# An antibody Fv against a Flavobacteriaceae DUF3127 protein

An arginine just before the end of the target chain meets both halves of this antibody: the heavy chain hydrogen-bonds to its backbone, and the light chain pairs with its charge. The target is a DUF3127 domain-containing protein from Flavobacteriaceae, possibly a single domain of it. Every structure and outcome here is a computational prediction, untested by experiment.

Target: MEIIGIIEQILDKSKPPFKKRVAIVSDSINKKNKWGVEFRKQLAETAKTLRPGDYIKVTCYNDFKIDNHNNYYNNVVAEKVERL

Starting Fv: VH: QVQLVQSGAEVKKPGSSVKVSCKASGGSSEKATIGWVRQAPGQGLEWVGSVFLMFETTNYARKFQGRVTITADKSSNIAYMELTSLRFEDTAVYYCARFGGPIIFTASGIKPSSDHVWGQGTTVTVSS VL: QSALTQPPSASGSPGQSVTISCTGTYNDVEYFYYVSWYQQHAGKVPKLMIFEVNQRQSGVPDRFSGSKSGNTASLTVSGLQAEDEADYYCSSRPNPGGPDVFGGGTKLTVL

Numbering is sequential along each chain, with no antibody scheme applied. Binder residues are marked heavy or light, and unmarked residues are the target's.

That arginine is Arg83. In the starting model, CDR-H3 runs along its strand and reaches the helix bearing Thr46 and Ala47. CDR-H2 covers a patch around Ile4, Ile29 and Tyr55, while the light chain meets Thr49 and Asp54. Each variant is built on and compared with the current lead, initially the starting Fv.

## CDR-H3 between strand and helix

The first variant pairs heavy Phe105→Leu with light Tyr33→Lys, and predicted affinity is far lower. Heavy Phe105, in CDR-H3, lies against Thr46, Ala47, Leu50, Val81 and Arg83, with its backbone hydrogen-bonded to that of Val81. Light Tyr33, in CDR-L1, only grazes Thr49. The variant has no reliable placement, so the lost heavy-chain ring is a suspect, but either substitution could be responsible.

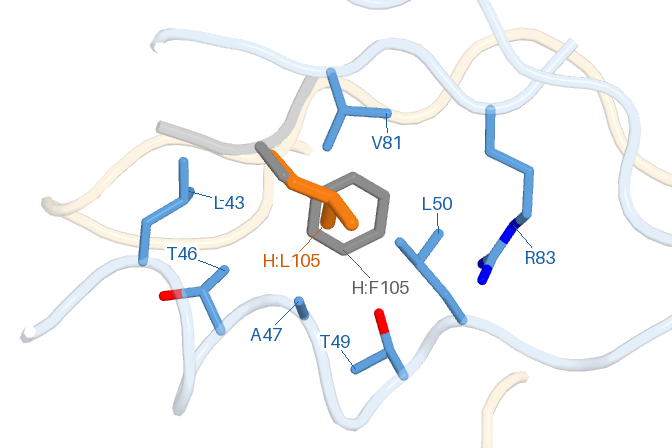
Heavy Phe105→Leu near Ala47, Leu50 and Val81, with the old side chain gray, the new one orange and target residues blue. Here and below, any dashes link polar atoms that lie close in one sampled model; the discussion ignores those that don't recur across predictions.

Heavy Ile104→Asp, heavy Ala107→Ile and light Tyr33→His together underperform badly in silico. Heavy Ile104 rests on Lys80 and Glu82, while heavy Ala107 skims Gln42, Leu43 and Thr46. Aspartate would trade nonpolar packing for a negative charge near Glu82, but the model settles on no binding mode that could confirm this.

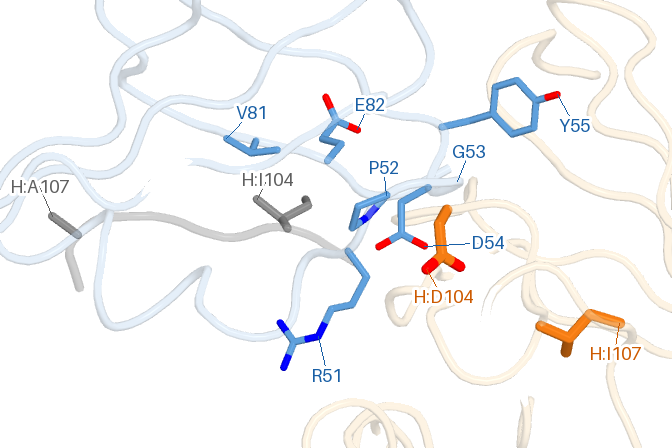
Heavy Ile104→Asp and heavy Ala107→Ile overlaid on the earlier pose, with Tyr55, Val81 and Glu82 among the target residues drawn.

Combining heavy Ile103→Val with light Pro94→Val is expected to enhance affinity. Heavy Val103 keeps the main-chain hydrogen bond to Arg83 with a smaller, still beta-branched side chain, a shape suited to extended backbone. Light position 94, in CDR-L3, has no consistent target contact before or after. The contacts do not explain the gain, and both valines enter the current lead.

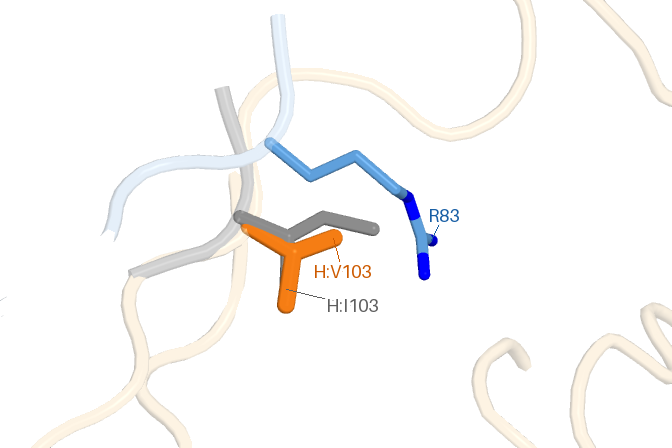
Heavy Ile103→Val beside Arg83.

With heavy Val103→Leu, heavy Thr106→Gly and light Tyr34→Met, the modelled interaction gets much weaker. In the current lead, heavy Val103 pairs with Arg83, heavy Thr106 covers Lys80 and bonds to Thr46 through its backbone, and light Tyr34 leans on Thr49. Losing two beta-branched residues may loosen CDR-H3, though the complex is too uncertain to separate that from the loss of the tyrosine.

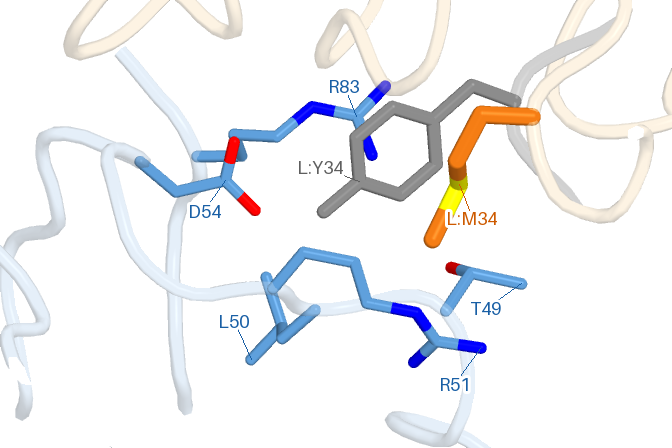
Light Tyr34→Met overlaid on the earlier pose, near Thr49, Asp54 and Arg83.

Heavy Phe105→Glu alone is expected to reduce affinity sharply. A carboxylate replaces the ring that sits against Ala47, Leu50 and Val81, and no dependable pose remains. Burying a charge among these nonpolar side chains is probably costly, even with Arg83 nearby.

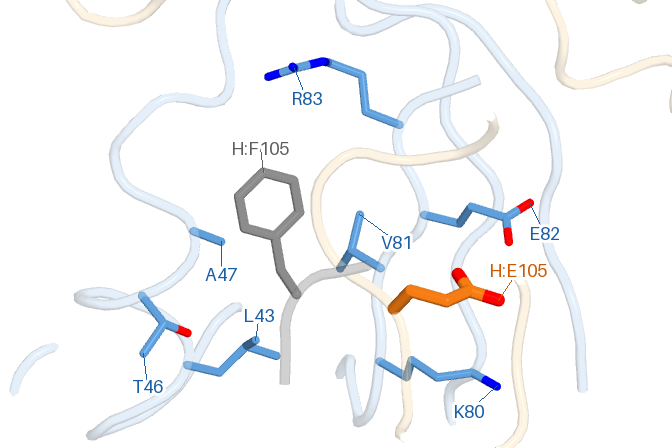
Heavy Phe105→Glu overlaid on the earlier pose, near Ala47, Val81 and Arg83.

Heavy Phe105→Leu, now by itself, gives much lower predicted affinity. Leucine keeps the backbone bond to Val81 and still touches Leu50 and Val81, but it meets Thr46 in place of Ala47. Heavy Ile110 also settles against Thr46. Hydrophobicity alone seems insufficient, and the pocket probably needs the breadth of a flat ring.

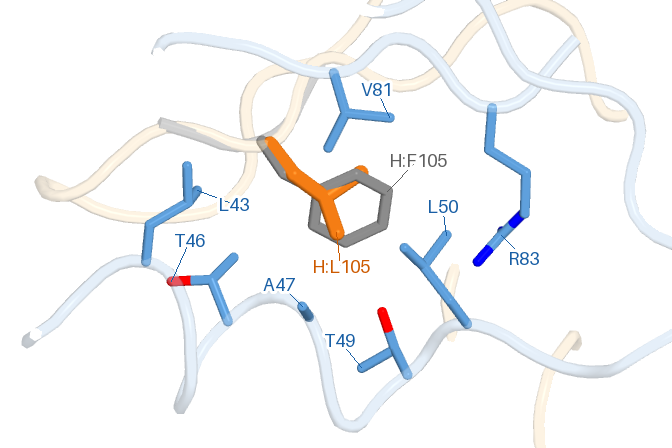
Heavy Phe105→Leu among Thr46, Ala47, Leu50 and Val81.

Next come heavy Phe105→Met and light Arg93→Asp, and the modelled interaction weakens greatly. A flexible chain replaces the ring, while in CDR-L3 the salt-bridge partner of Asp54 becomes a like charge. Either could plausibly do harm, and no convincing complex emerges to tell them apart.

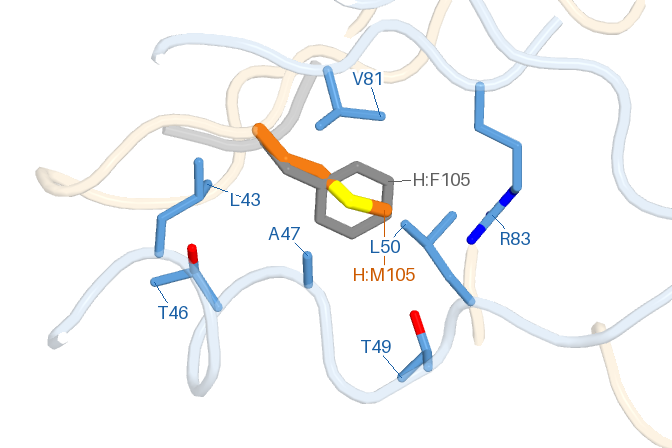
Heavy Phe105→Met with Ala47, Leu50, Val81 and Arg83.

Heavy Ala107→Pro outperforms the current lead in silico. Where alanine only brushes the helix, proline packs against Leu43. Elsewhere, light Gly97 gains a main-chain hydrogen bond to Pro52 and heavy Lys31 is no longer close to the like-charged Lys57, although heavy Thr106 loses its packing on Lys80. Proline restricts the backbone, so it may hold CDR-H3 in a shape that fits the helix. It is carried forward.

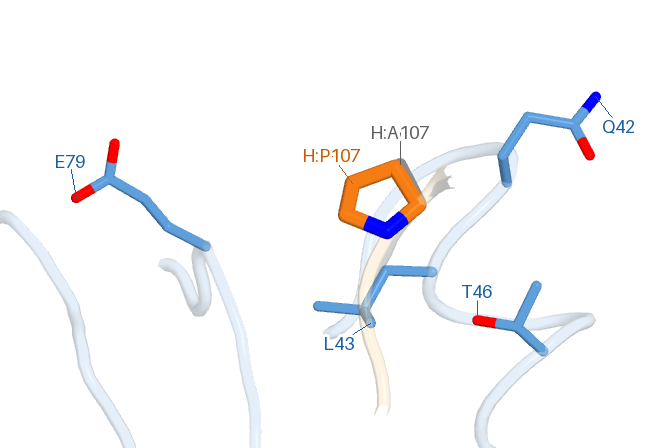
Heavy Ala107→Pro beside Gln42, Leu43 and Thr46.

## CDR-H2 and the patch around Tyr55

For heavy Phe55→Ala, predicted affinity is lower. This CDR-H2 ring spreads across Ile4, Gly5, Asp27, Ser28, Ile29 and Tyr55, whereas alanine just reaches Tyr55. The hydrogen bonds from heavy Thr33 to the Leu84 backbone and from light Gly97 to Pro52 also disappear. A methyl group is probably too small to cover so wide a patch.

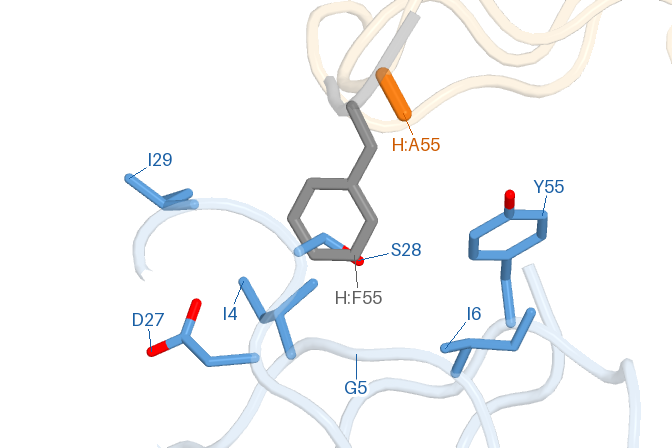
Heavy Phe55→Ala over Ile4, Ser28, Ile29 and Tyr55.

A variant carrying heavy Phe55→Ser, heavy Thr57→Leu and light Tyr33→Ser underperforms by a wide margin in silico. Heavy Ser55 only skims Ser28 and Tyr55, and heavy Leu57 packs against Tyr55 where threonine offered a hydrogen bond. Light Ser33 keeps Thr49 but loses Arg51. Light Tyr34 gains contact with Thr49, but heavy Thr33 loses its bond to Leu84 and heavy Lys31 again approaches Lys57. The uncovered patch likely contributes, though the other substitutions may add to the loss.

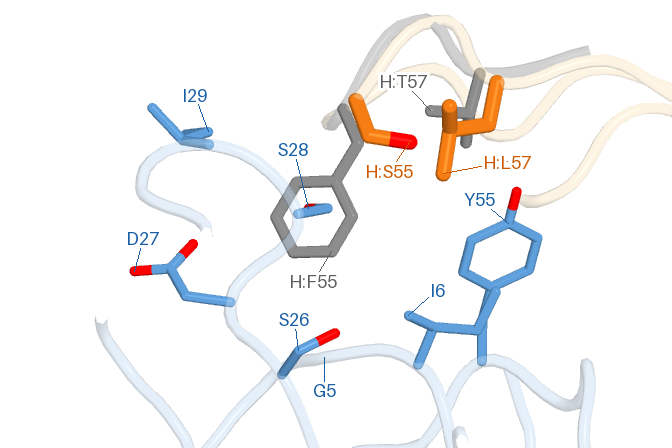
Heavy Phe55→Ser and heavy Thr57→Leu near Ser28, Ile29 and Tyr55.

Heavy Phe52→Met, heavy Pro107→Leu and heavy Gly109→Pro are together expected to reduce affinity severely. In the current lead, heavy Phe52 lies on Tyr55 and Leu84, heavy Pro107 meets Leu43, and heavy Gly109 grazes Thr46. The variant removes a CDR-H2 ring and changes where CDR-H3 is rigid. Its placement is unresolved, leaving the cause open.

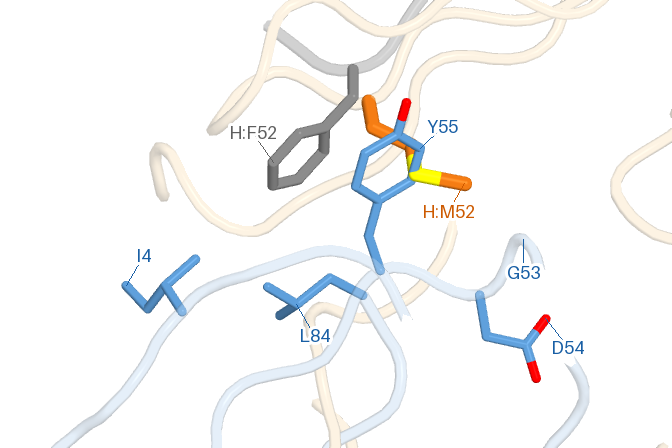
Heavy Phe52→Met overlaid on the earlier pose, near Ile4, Tyr55 and Leu84.

Under heavy Phe55→Gly, heavy Pro107→Lys and light Arg93→Gln, the modelled interaction becomes far weaker. Heavy Gly55 makes no lasting contact, and neighboring heavy Met54 loses Ile4. Heavy Lys107 only brushes the helix. Light Gln93 packs against and hydrogen-bonds to Arg51, giving up the salt bridge to Asp54. Heavy Thr106 regains Lys80, but the bonds from heavy Thr33 and light Gly97 are lost. With contacts loosened across three loops, the cost is plausibly shared.

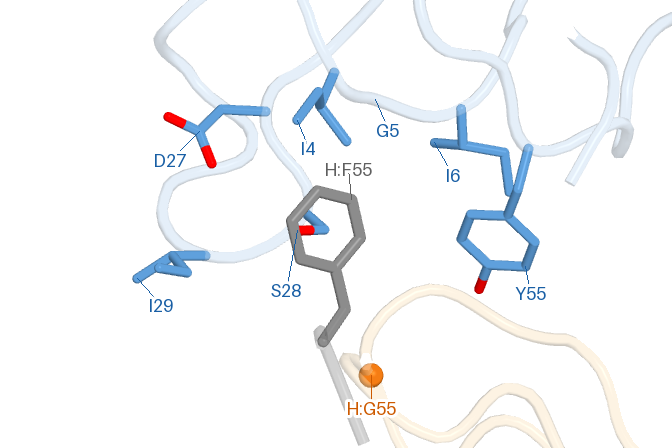
Heavy Phe55→Gly with Ile4, Gly5, Ile29 and Tyr55.

## The C-terminal strand and the loop before Asp54

Heavy Phe105→Tyr arrives with light Tyr33→His and light Pro96→Ser, and predicted affinity is higher. Heavy Tyr105 keeps a ring against Ala47 and Leu50, preserves the backbone bond to Val81, and adds a hydrogen bond to Arg83. Light His33 still covers Thr49 and Arg51 and now bonds to the Thr49 backbone, as does light Tyr34. In CDR-L3, light Pro96 only grazes Pro52, whereas serine bonds to Asp54 through its main chain and to the backbones of Tyr55 and Leu84.

Heavy Phe55 also gains Ile6. The new polar contacts appear to outweigh the loss of the light Arg93 salt bridge and the bonds from heavy Thr33 and light Gly97. No substitution can be credited alone, and all three join the current lead.

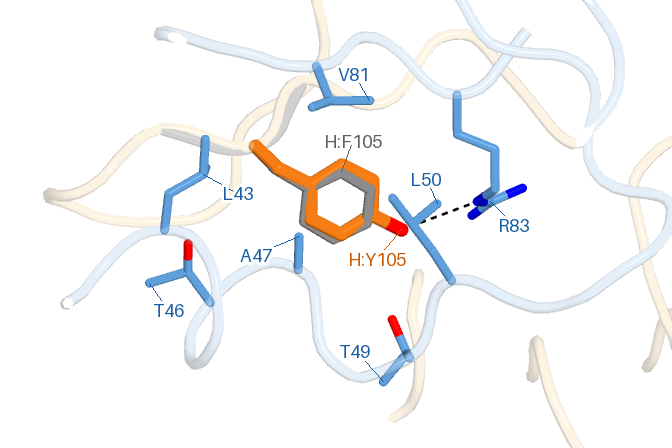
Heavy Phe105→Tyr among Ala47, Leu50, Val81 and Arg83.

Heavy Val103→Met with heavy Thr106→Pro is expected to reduce affinity greatly. The valine both packs on and pairs with Arg83, and the threonine touches Lys80 and makes a backbone bond to Thr46. Methionine lacks beta-branching, and proline has no amide hydrogen to donate. Either might disturb this stretch of CDR-H3, but the model offers no trustworthy pose to check.

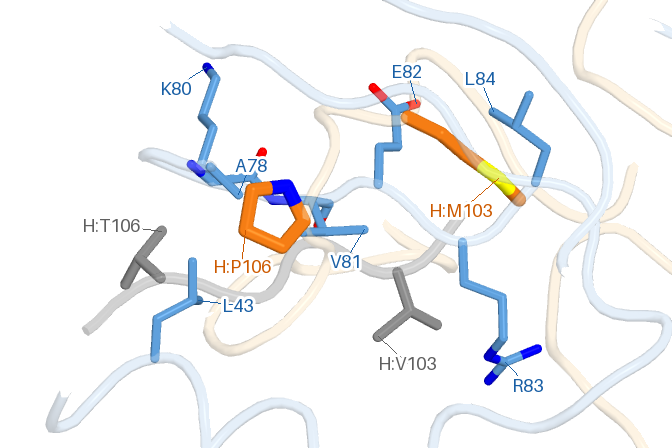
Heavy Val103→Met and heavy Thr106→Pro overlaid on the earlier pose, along Lys80, Val81, Glu82 and Arg83.

The combination of heavy Phe55→Thr, light Asn95→Gly and light Ser96→Asn underperforms heavily in silico. Heavy Thr55 retains only Ser28 from the ring's patch. Light Asn95 lies along Arg51, Gly53 and Asp54 and bonds to the Pro52 backbone, all of which glycine gives up. Light Asn96 touches Pro52 without serine's hydrogen bonds, and heavy Tyr105 stops packing on Arg83. Losses in both CDR-H2 and CDR-L3 probably contribute.

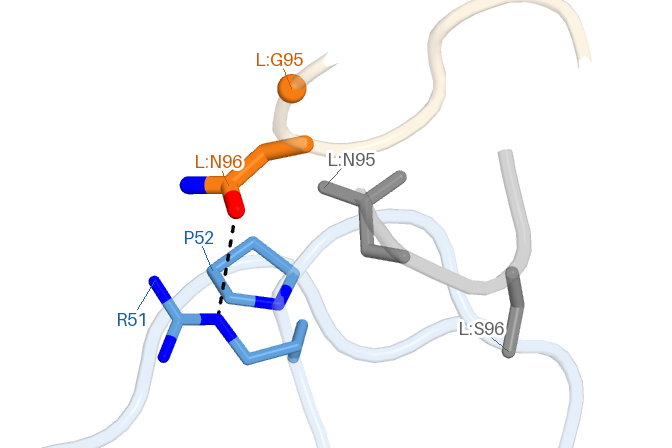
Light Ser96→Asn and light Asn95→Gly near Arg51 and Pro52, with the old binder overlaid on the new pose.

## The flanks of the heavy-chain loops

With heavy Thr57→Ala, the modelled interaction gets weaker. In the current lead this CDR-H2 threonine only grazes Tyr55, and alanine does the same. Farther off, heavy Tyr105 loses its packing on Arg83. Local contacts do not explain the result, though threonine may help support the loop.

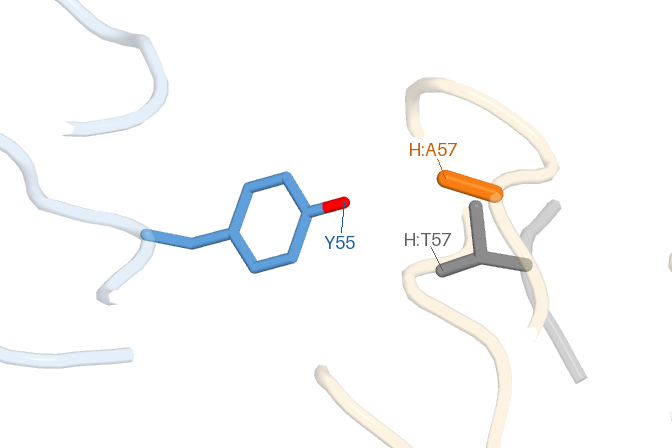
Heavy Thr57→Ala beside Tyr55.

Predicted affinity is much lower after heavy Pro107→Ile. Isoleucine keeps Leu43 and adds Gln42, while light Asn95 loses its packing on Asp54. Since touching more of the helix does not help, proline's advantage probably lies in its compact shape and constrained backbone.

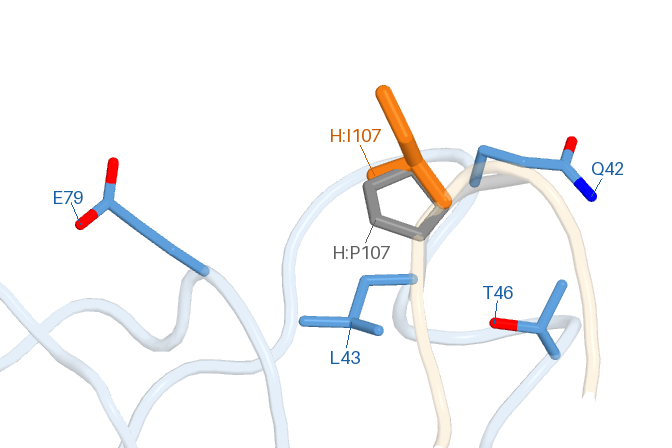
Heavy Pro107→Ile against Gln42 and Leu43.

Heavy Pro102→Asp plus light Ser96→Glu is expected to reduce affinity steeply. Heavy Pro102, in CDR-H3, rests on Glu82, and light Ser96 bonds to Asp54, so each substitution puts a carboxylate next to an acidic target residue. Repulsion is a reasonable inference, but the predicted complex is too uncertain to show it.

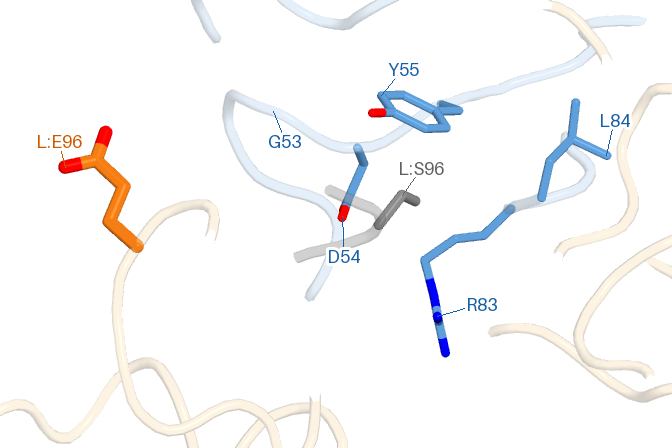
Light Ser96→Glu overlaid on the earlier pose, near Asp54, Tyr55 and Leu84.

## The assembled interface

The best design overall carries heavy Ile103→Val, heavy Phe105→Tyr and heavy Ala107→Pro, together with light Tyr33→His, light Pro94→Val and light Pro96→Ser. Its predicted affinity is far higher than that of the starting Fv, and its interface is modelled with confidence.

Final Fv: VH: QVQLVQSGAEVKKPGSSVKVSCKASGGSSEKATIGWVRQAPGQGLEWVGSVFLMFETTNYARKFQGRVTITADKSSNIAYMELTSLRFEDTAVYYCARFGGPVIYTPSGIKPSSDHVWGQGTTVTVSS VL: QSALTQPPSASGSPGQSVTISCTGTYNDVEYFHYVSWYQQHAGKVPKLMIFEVNQRQSGVPDRFSGSKSGNTASLTVSGLQAEDEADYYCSSRVNSGGPDVFGGGTKLTVL

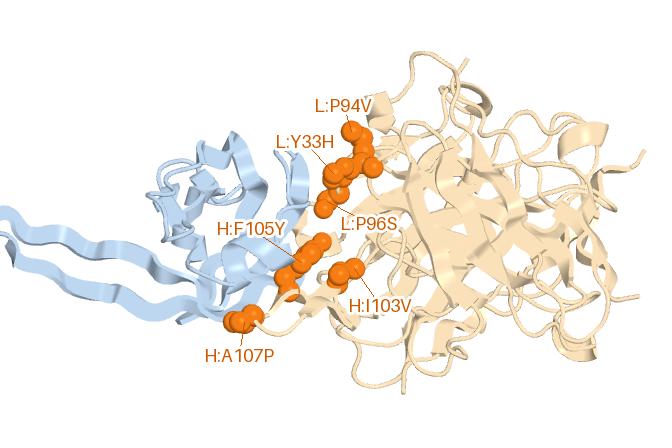
The final complex, with the target pale blue, the binder pale orange and side chains that differ from the start shown as orange spheres.

## What the target asks of a binder

The predictions favor a CDR-H3 that pairs backbone to backbone with Val81 and Arg83 and sets an aromatic ring against Ala47 and Leu50. At heavy 105, phenylalanine serves and tyrosine can also hydrogen-bond to Arg83, whereas leucine and glutamate each sharply lower predicted affinity. Proline is preferred at heavy 107, against Leu43. Between and beside them, the favored design keeps beta-branched residues at heavy 103, 104 and 106, although these positions are only varied in combinations.

Over the patch around Tyr55, the predictions favor a large ring at heavy 55 and threonine over alanine at heavy 57. Heavy Phe52 and heavy Met54 extend the nonpolar cover to Leu84 and Ile4.

The stretch from Thr49 to Tyr55 appears to suit hydrogen-bonding partners, many of them aimed at its backbone. Light His33, light Tyr34, light Asn95 and light Ser96 fill that role, while light Glu52 keeps its salt bridge to Arg83. The models argue against shrinking the rings at heavy 55 and 105, burying a charge beside Leu50 or swapping heavy Pro107 for a bulkier residue. On less direct evidence, they also disfavor acidic side chains facing Asp54 or Glu82.